Target, a bacterial acylphosphatase: MDAQSTAEVRAHAFVHGRVQGVGFRNFVLQTARRLGLKGWARNRINGTVEVVAQGPKPAVEALLKALERGPALAYVTQVEVSWETPQPNEQTPFSLRATR

Starting nanobody (VHH): QVQLVESGGGLVQPGGSLRLSCAASGFTSSNGLMGWFRQDPGKEREFVAALRLSSGSPAYADSVKGRFTISRDNAKNTLYLQMNNPKPEDTAVYYCARGFILTSPDYPSLYSYWGQGTQVTVSS

In silico complex, binder last:
């Protein structure tokens, strides 16, 4: 029985709703760093917030639950998630990227 | 305040039928997943069925395929589980769950909202 994975997982998420201009990226940055996650976040021109998070499965899932909640001024309607192969060169600390 | 309330549990004979209901209230989004899980005492929650709310696309555990049907009444914001031909091994507490993280529906850890559960007992 493997009660907790020691292997990393990688989630690629797009957060929908009223999620830009409300401090969402800083909320993600602070949360991901507190959880010790690798990855990055950015605004997308289509109005979503894109998040890539890599690390232990419980920590990645905790971040996804935090994305669902969002910061106080946000209104999240859904979080789309794709699971990807972990990247060995994914960097710490978690960072922000330019809007694309 | 958000709430999920299950009803419709009870005693059923093998080969009969039972319909569970889950009334959802206080949710401001019509997106996400809603699902049914079940749990025997001392065991982990087991996936039963789920529905992607935007598409209506269902998913079922192999153990219930062809016997159980998940559906939703959008007007009443109510999720249903129709249990046909139940077996003694379907005896469990059944929980309604909802989440807004769109990924594999069988991950109970990613559902953020849960009902209180309703007991289903299939007599042998």
């Amino acid at each position: 029985m493997d009660a907790q994975s020691t292997a990393e997982v990688r989630a690629h998420a797009f957060v929908h709703g009223r999620v830009q201009g409300v401090g969402f990226r800083n909320f993600v940055l602070q949360t991901a760093r507190r959880l010790g996650l690798k990855g990055w976040a950015r605004n997308r021109i289509n109005g979503t917030v894109e998040v890539v998070a890599q690390g232990p499965k419980p920590a990645v899932e905790a971040l996804l639950k935090a994305l669902e909640r969002g910061p106080a001024l946000a209104y999240v309607t859904q979080v789309e998630v794709s699971w990807e192969t972990p990247q060995p060169n994914e960097q710490t600390p978690f960072s922000l990227r330019a809007t694309r | 305040q958000v709430q999920l309330v299950e009803s419709g549990g009870g005693l059923v004979q093998p080969g009969g039928s039972l319909r569970l209901s889950c009334a959802a209230s206080g949710f401001t989004s019509s997106n996400g997943l809603m699902g049914w899980f079940r749990q025997d005492p001392g065991k982990e929650r087991e996936f039963v069925a789920a529905l992607r709310l935007s598409s209506g696309s269902p998913a079922y555990a192999d153990s219930v395929k062809g016997r159980f049907t998940i559906s939703r009444d959008n007007a009443k914001n109510t999720l249903y589980l129709q249990m046909n031909n139940p077996k003694p091994e379907d005896t469990a507490v059944y929980y309604c769950a909802r989440g807004f993280i769109l990924t594999s529906p069988d991950y109970p850890s990613l559902y953020s909202y849960w009902g209180q559960g309703t007991q289903v007992t299939v007599s042998s």

The site spans target helix residues K57, E61, L64, K65 and E68, strand residues T77 to V81 and W83, and loop residues Y75 and V76. The binder's CDR1 meets target Y75, T77 and Q78, while its CDR3 pairs with the strand backbone and rests against the helix. Numbering is sequential along each chain, not by an antibody scheme. All structures and outcomes are computed, and none is measured experimentally. Each design modifies the parent sequence, the best one so far, and replacement positions always refer to the binder.

The first design changes S to N at position 109, where serine hydrogen-bonds to target E61 and, through its backbone, K65. Predicted affinity rises, and N109 enters the parent sequence. Asparagine keeps only the K65 bond. Elsewhere, binder T103 gains packing against target W83, binder Y107 bonds to target K57, and binder L102 loses its backbone bond to target V81. The benefit may come from the loop resettling.

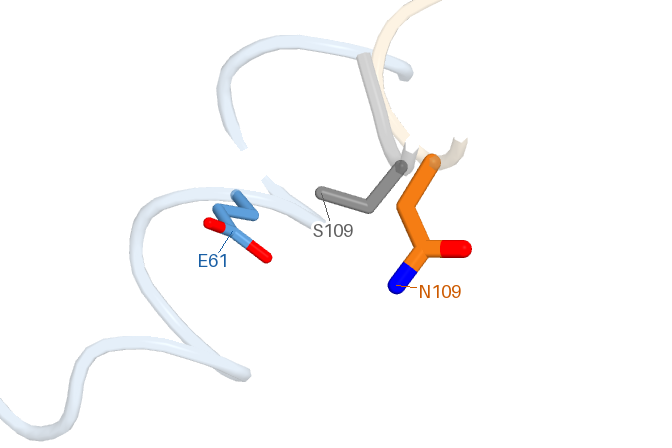
S to N at position 109, with the old side chain gray, the new one orange and target E61 blue. In every panel, a dashed line is a polar contact in that particular model; the text goes by what most predictions agree on, which may be fewer bonds.

The next design combines F to H at position 100 with L to Q at position 102. The phenylalanine lies against target E68 and the leucine against Q78, V79 and E80, and both pair with the V79 backbone. Predicted affinity falls sharply, and no reliable complex emerges. Lost nonpolar packing may unsettle the strand pairing, though the two effects cannot be separated.

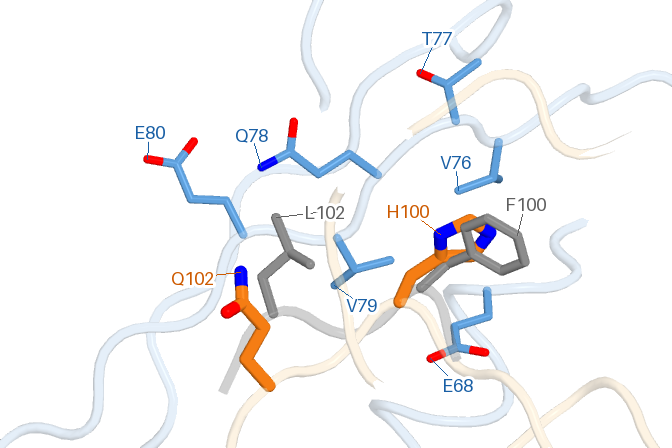
F to H at position 100 and L to Q at position 102, with target E68 and V76 to E80.

Three replacements come together: N to S at position 31, S to V at position 104 and S to Y at position 112. The old residues respectively touch target Q78 and hydrogen-bond to W83 and E68. The result is a much poorer predicted binder. Binder S31 bonds to the target T77 backbone and binder Y112 lies along target K65, E68 and R69, but binder V104 has no lasting partner. The new contacts apparently do not repay those lost.

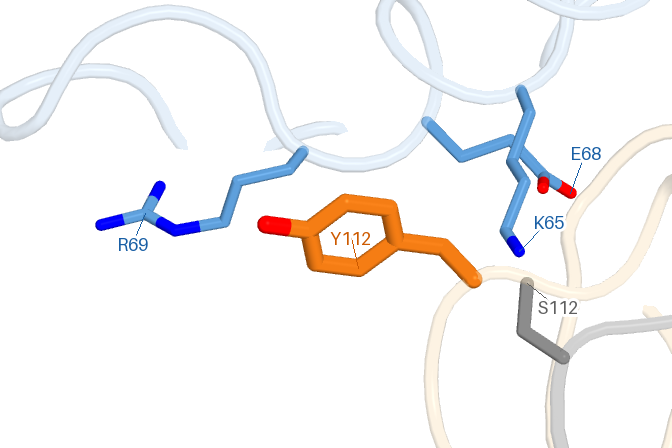
S to Y at position 112, with target K65, E68 and R69.

F to R at position 100 exchanges the ring lying against target E68 for a flexible, positive side chain. This is computed to be strongly unfavorable, with no dependable pose. An opposite charge near E68 seems insufficient in this parent sequence.

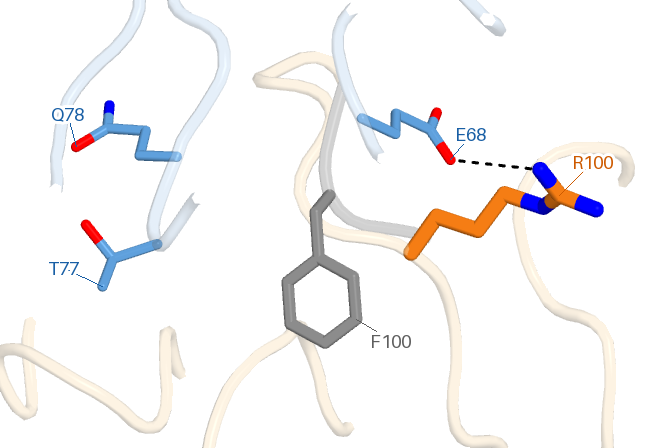
F to R at position 100, with target E68, T77 and Q78.

T to V at position 103 is paired with Y to D at position 107. The threonine touches target V81 and W83 and hydrogen-bonds to the latter, while the tyrosine touches and bonds to target K57. Predicted affinity rises, and both replacements are carried forward. Valine keeps the packing without the hydrogen bond, plausibly suiting this nonpolar patch. Aspartate sits near the like charge of target E61, which does not explain a gain. Neither replacement can be credited alone.

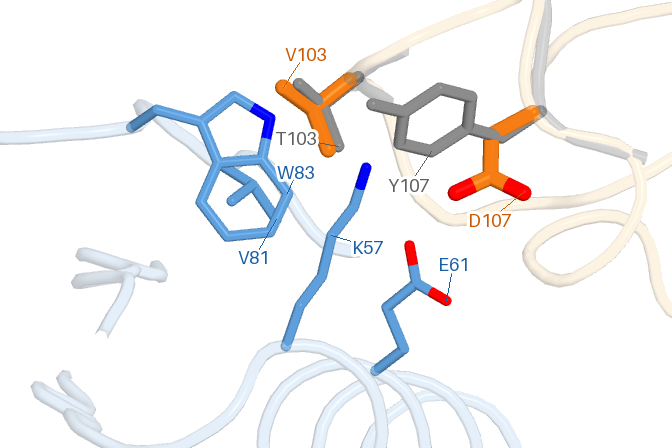
T to V at position 103 and Y to D at position 107, with target K57, E61, V81 and W83.

F to S at position 100 and N to D at position 109 alter residues that contact target E68 and V79, and K65, respectively. Predicted affinity falls steeply, and the binder's placement becomes uncertain. Loss of the ring or added negative charge near target E61 could be responsible.

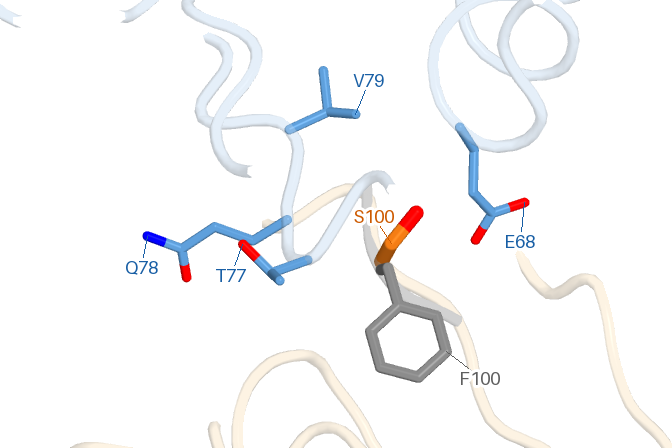
F to S at position 100, overlaid on the parent pose with target E68 and T77 to V79.

Another design carries S to A at position 29, L to Y at position 102 and S to R at position 112. The serines hydrogen-bond to the target T77 backbone and E68, respectively, and the leucine lies along target Q78 to E80. The combination is computed to be highly unfavorable and yields no trustworthy pose. Removing both serine hydroxyls while adding bulk may disrupt the fit.

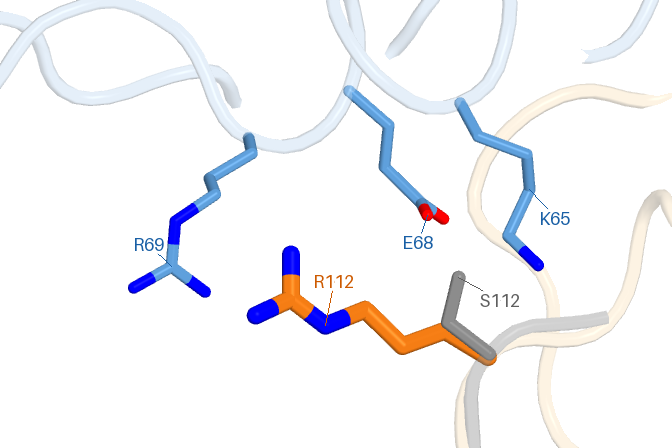
S to R at position 112, overlaid on the parent pose with target K65, E68 and R69.

F to R at position 100 returns, now alongside binder V103 and D107, again replacing the ring against target E68. This design is a far poorer predicted binder. Arginine only grazes E68, and binder S29, N31 and L102 lose contacts with target T77, Q78 and E80, respectively, suggesting a loosening along the strand.

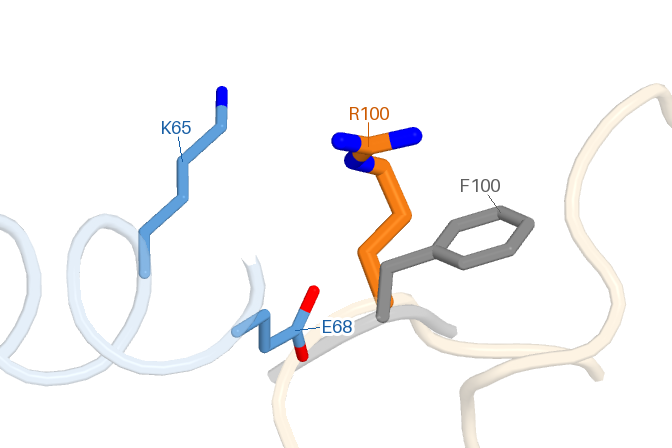
F to R at position 100, with target K65 and E68 and the parent binder overlaid on the new pose.

I to T at position 101 alters a side chain nestled against target L64, K65 and E68. Predicted affinity falls greatly, with no reliable pose. The smaller, polar threonine probably covers the leucine and the neighboring side-chain stems less well.

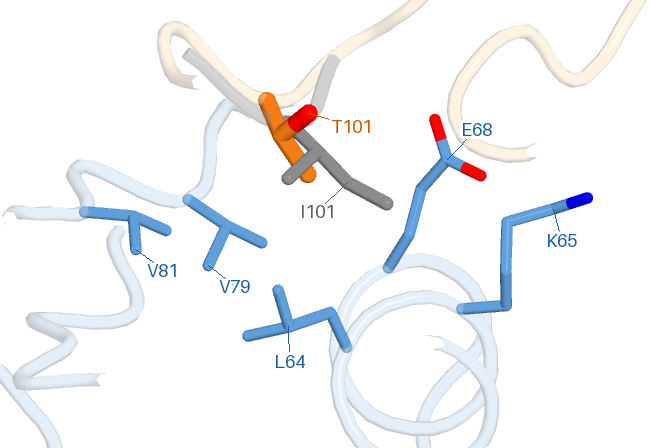
I to T at position 101, overlaid on the parent pose with target L64, K65 and E68.

L to P at position 110 replaces a leucine resting on target E61. The change is computed to be very unfavorable, leaving the complex poorly defined. Proline may both remove packing and restrict the CDR3 backbone.

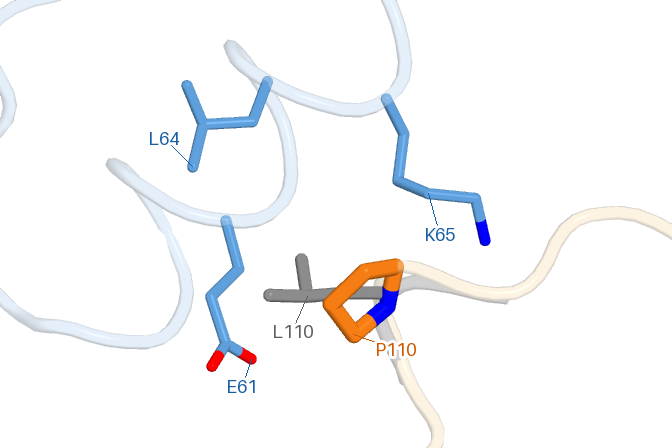
L to P at position 110, overlaid on the parent pose with target E61, L64 and K65.

V to W at position 103 enlarges the residue touching target V81 and W83. A large fall in predicted affinity follows. Tryptophan reaches target V9, K57, E61 and W83 and hydrogen-bonds to E61, but the binder shifts, and CDR1 trades its original contacts for others at target Q78 and E80. The ring seems to fit only by displacing the binder.

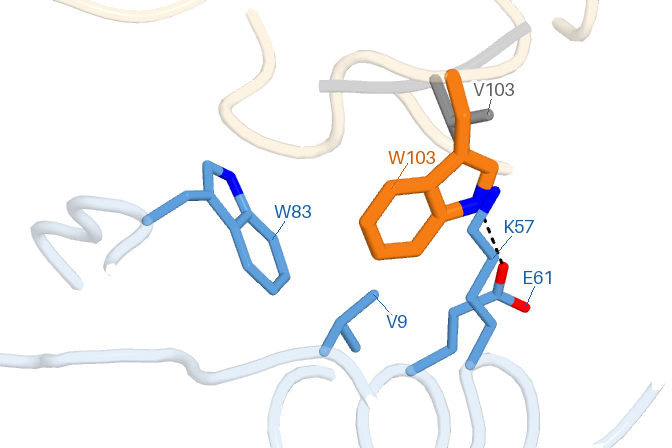
V to W at position 103, with target V9, K57, E61 and W83 and the parent binder overlaid on the new pose.

I to W at position 101 puts an aromatic residue where isoleucine meets target L64, K65 and E68. The design is a much poorer predicted binder and cannot be placed reliably. Together with the threonine result, this suggests a need for a nonpolar side chain of moderate size.

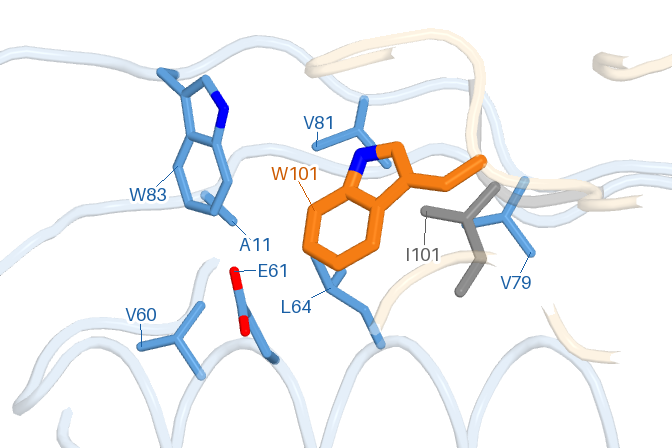
I to W at position 101, overlaid on the parent pose with target L64, V79, V81 and W83.

N to R at position 31 lengthens a residue lying against target Q78. Predicted affinity is essentially unchanged, and the parent sequence stays. Arginine keeps that contact, and added packing of binder T28 and S29 against target Y75 and T77 brings no evident benefit.

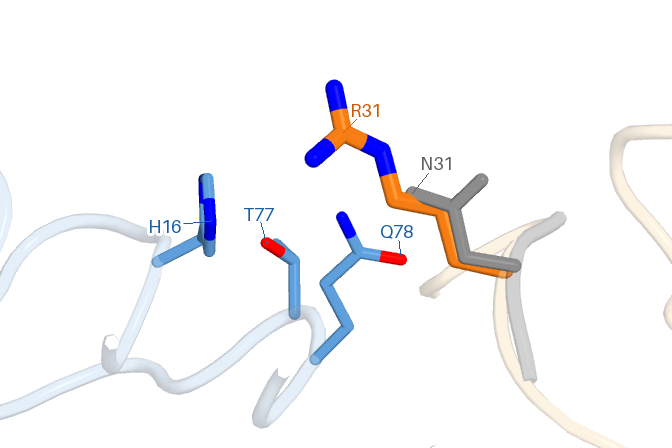
N to R at position 31, with target H16, T77 and Q78.

S to D at position 112 replaces the serine that hydrogen-bonds to target E68. This is computed to be strongly unfavorable, and no convincing complex results. Aspartate likely turns a hydrogen bond into repulsion between carboxylates.

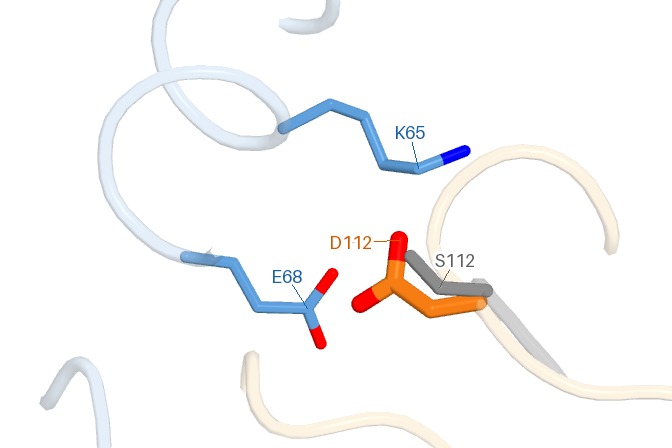
S to D at position 112, overlaid on the parent pose with target K65 and E68.

T to D at position 28 accompanies V to Y at position 103. The threonine bonds to target Y75, and the valine touches target V81 and W83. Predicted affinity falls sharply, and the pose is uncertain. Crowding at position 103 would match the tryptophan result, but the aspartate may also contribute.

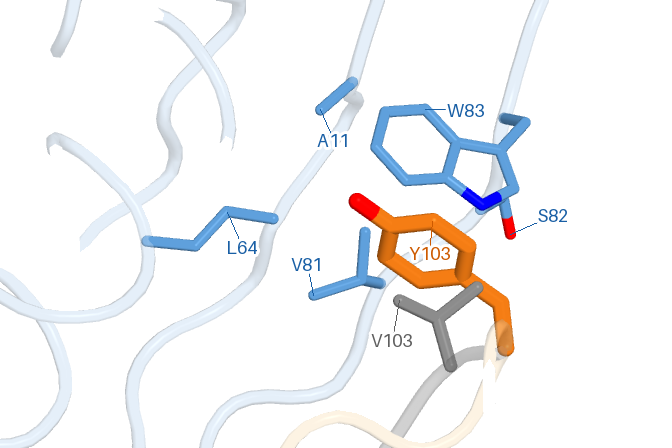
V to Y at position 103, overlaid on the parent pose with target L64, V81 and W83.

N to Q at position 31 extends the amide side chain beside target Q78. The replacement is computed to be about neutral and is not retained. Glutamine makes the same contact, so this position appears to tolerate polar residues of different lengths.

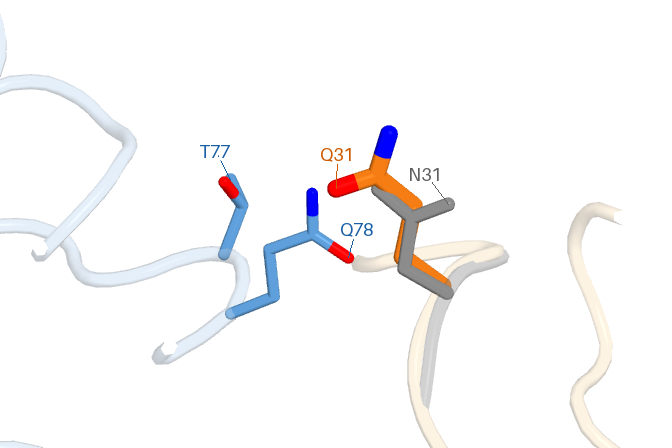
N to Q at position 31, with target T77 and Q78.

F to L at position 100 and I to W at position 101 change neighbors that together contact target L64, K65, E68 and V79. The pair gives a far poorer predicted binder without a dependable pose. The tryptophan behaves similarly alone, so the leucine's effect is unknown.

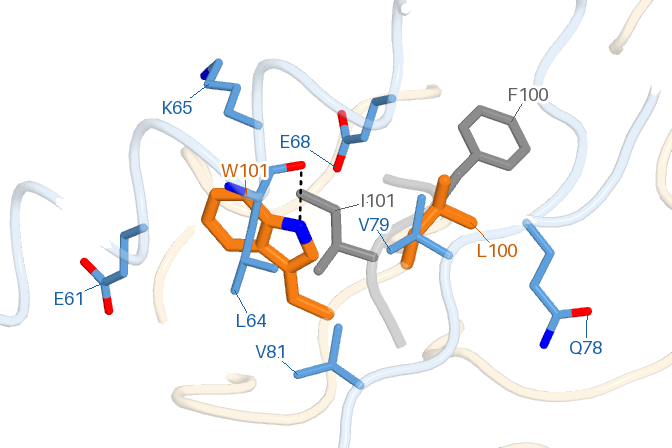
F to L at position 100 and I to W at position 101, with target L64, K65, E68 and V79.

S to T at position 29 is combined with L to Y at position 110. The serine bonds to the target T77 backbone, and the leucine rests on target E61. Predicted affinity falls steeply. Tyrosine touches and hydrogen-bonds to E61, while threonine only brushes target Y75 and T77. Binder L102 regains its backbone bond to target V81, but binder S104 loses its bond to target W83. Either larger side chain could be disturbing the fit.

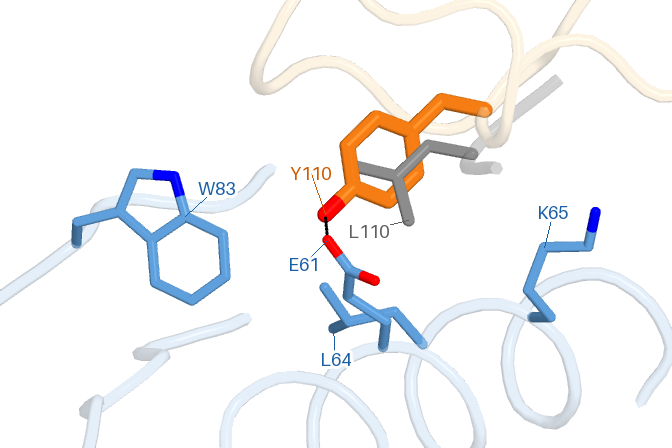
L to Y at position 110, with target E61, L64, K65 and W83.

N to H at position 31, L to Y at position 33 and F to R at position 100 are made together. The asparagine touches target Q78, the leucine has no consistent target partner, and the phenylalanine contacts target E68 and V79. Predicted affinity rises, and all three are kept. Histidine adds a hydrogen bond to Q78, while tyrosine still lacks a lasting target contact. Arginine preserves the phenylalanine's contacts, forms a salt bridge with target E68 and bonds to the backbones of target E68 and V76. Because arginine alone is computed to be very unfavorable, one or both CDR1 replacements probably help seat it.

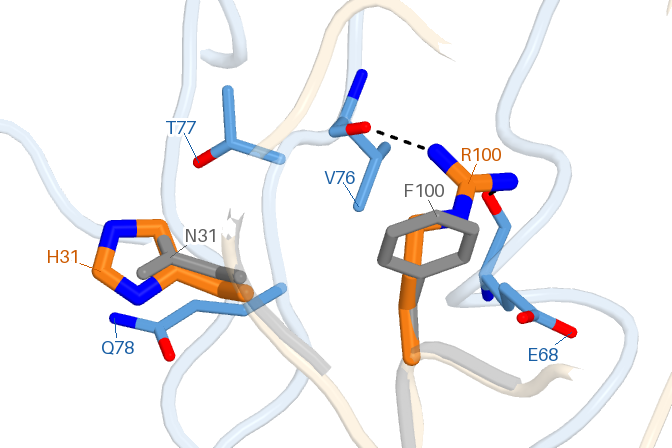
F to R at position 100 and N to H at position 31, with target E68, V76, T77 and Q78.

This last design is the best overall, a far better predicted binder than the start, with a confidently modelled interface. It carries H31, Y33, R100, V103, D107 and N109.

Final sequence: QVQLVESGGGLVQPGGSLRLSCAASGFTSSHGYMGWFRQDPGKEREFVAALRLSSGSPAYADSVKGRFTISRDNAKNTLYLQMNNPKPEDTAVYYCARGRILVSPDDPNLYSYWGQGTQVTVSS

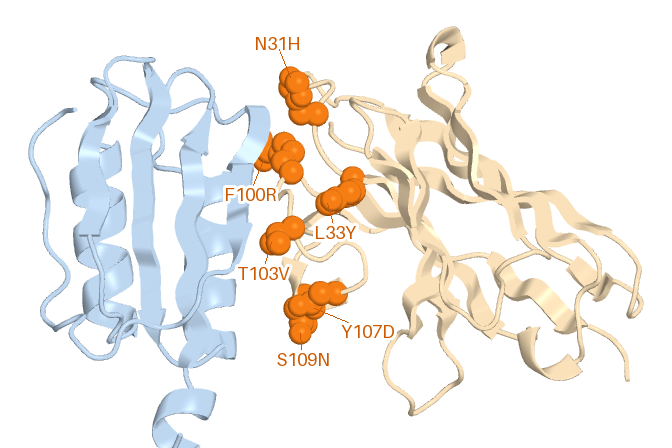
The final complex, with the target pale blue, the binder pale orange and side chains that differ from the start as orange spheres.

The predictions favor a binder whose positions 100 and 102 pair with the target V79 backbone, supported by moderately sized nonpolar side chains: I101 against the target helix, L102 along the strand and V103 on target V81 and W83. Binder position 100 suits phenylalanine, or an arginine engaging target E68, which is favorable only in the design that also has binder H31 and Y33. Around this core, the favored binder keeps L110 on target E61, N109 beside target K65, and small hydroxyl residues at positions 28, 29, 104 and 112, although of those four only 112 is tested alone. Position 31 accepts several polar residues against target Q78. The predictions argue against threonine or tryptophan at 101, large aromatics at 103, proline at 110 and a negative charge at 112 facing target E68.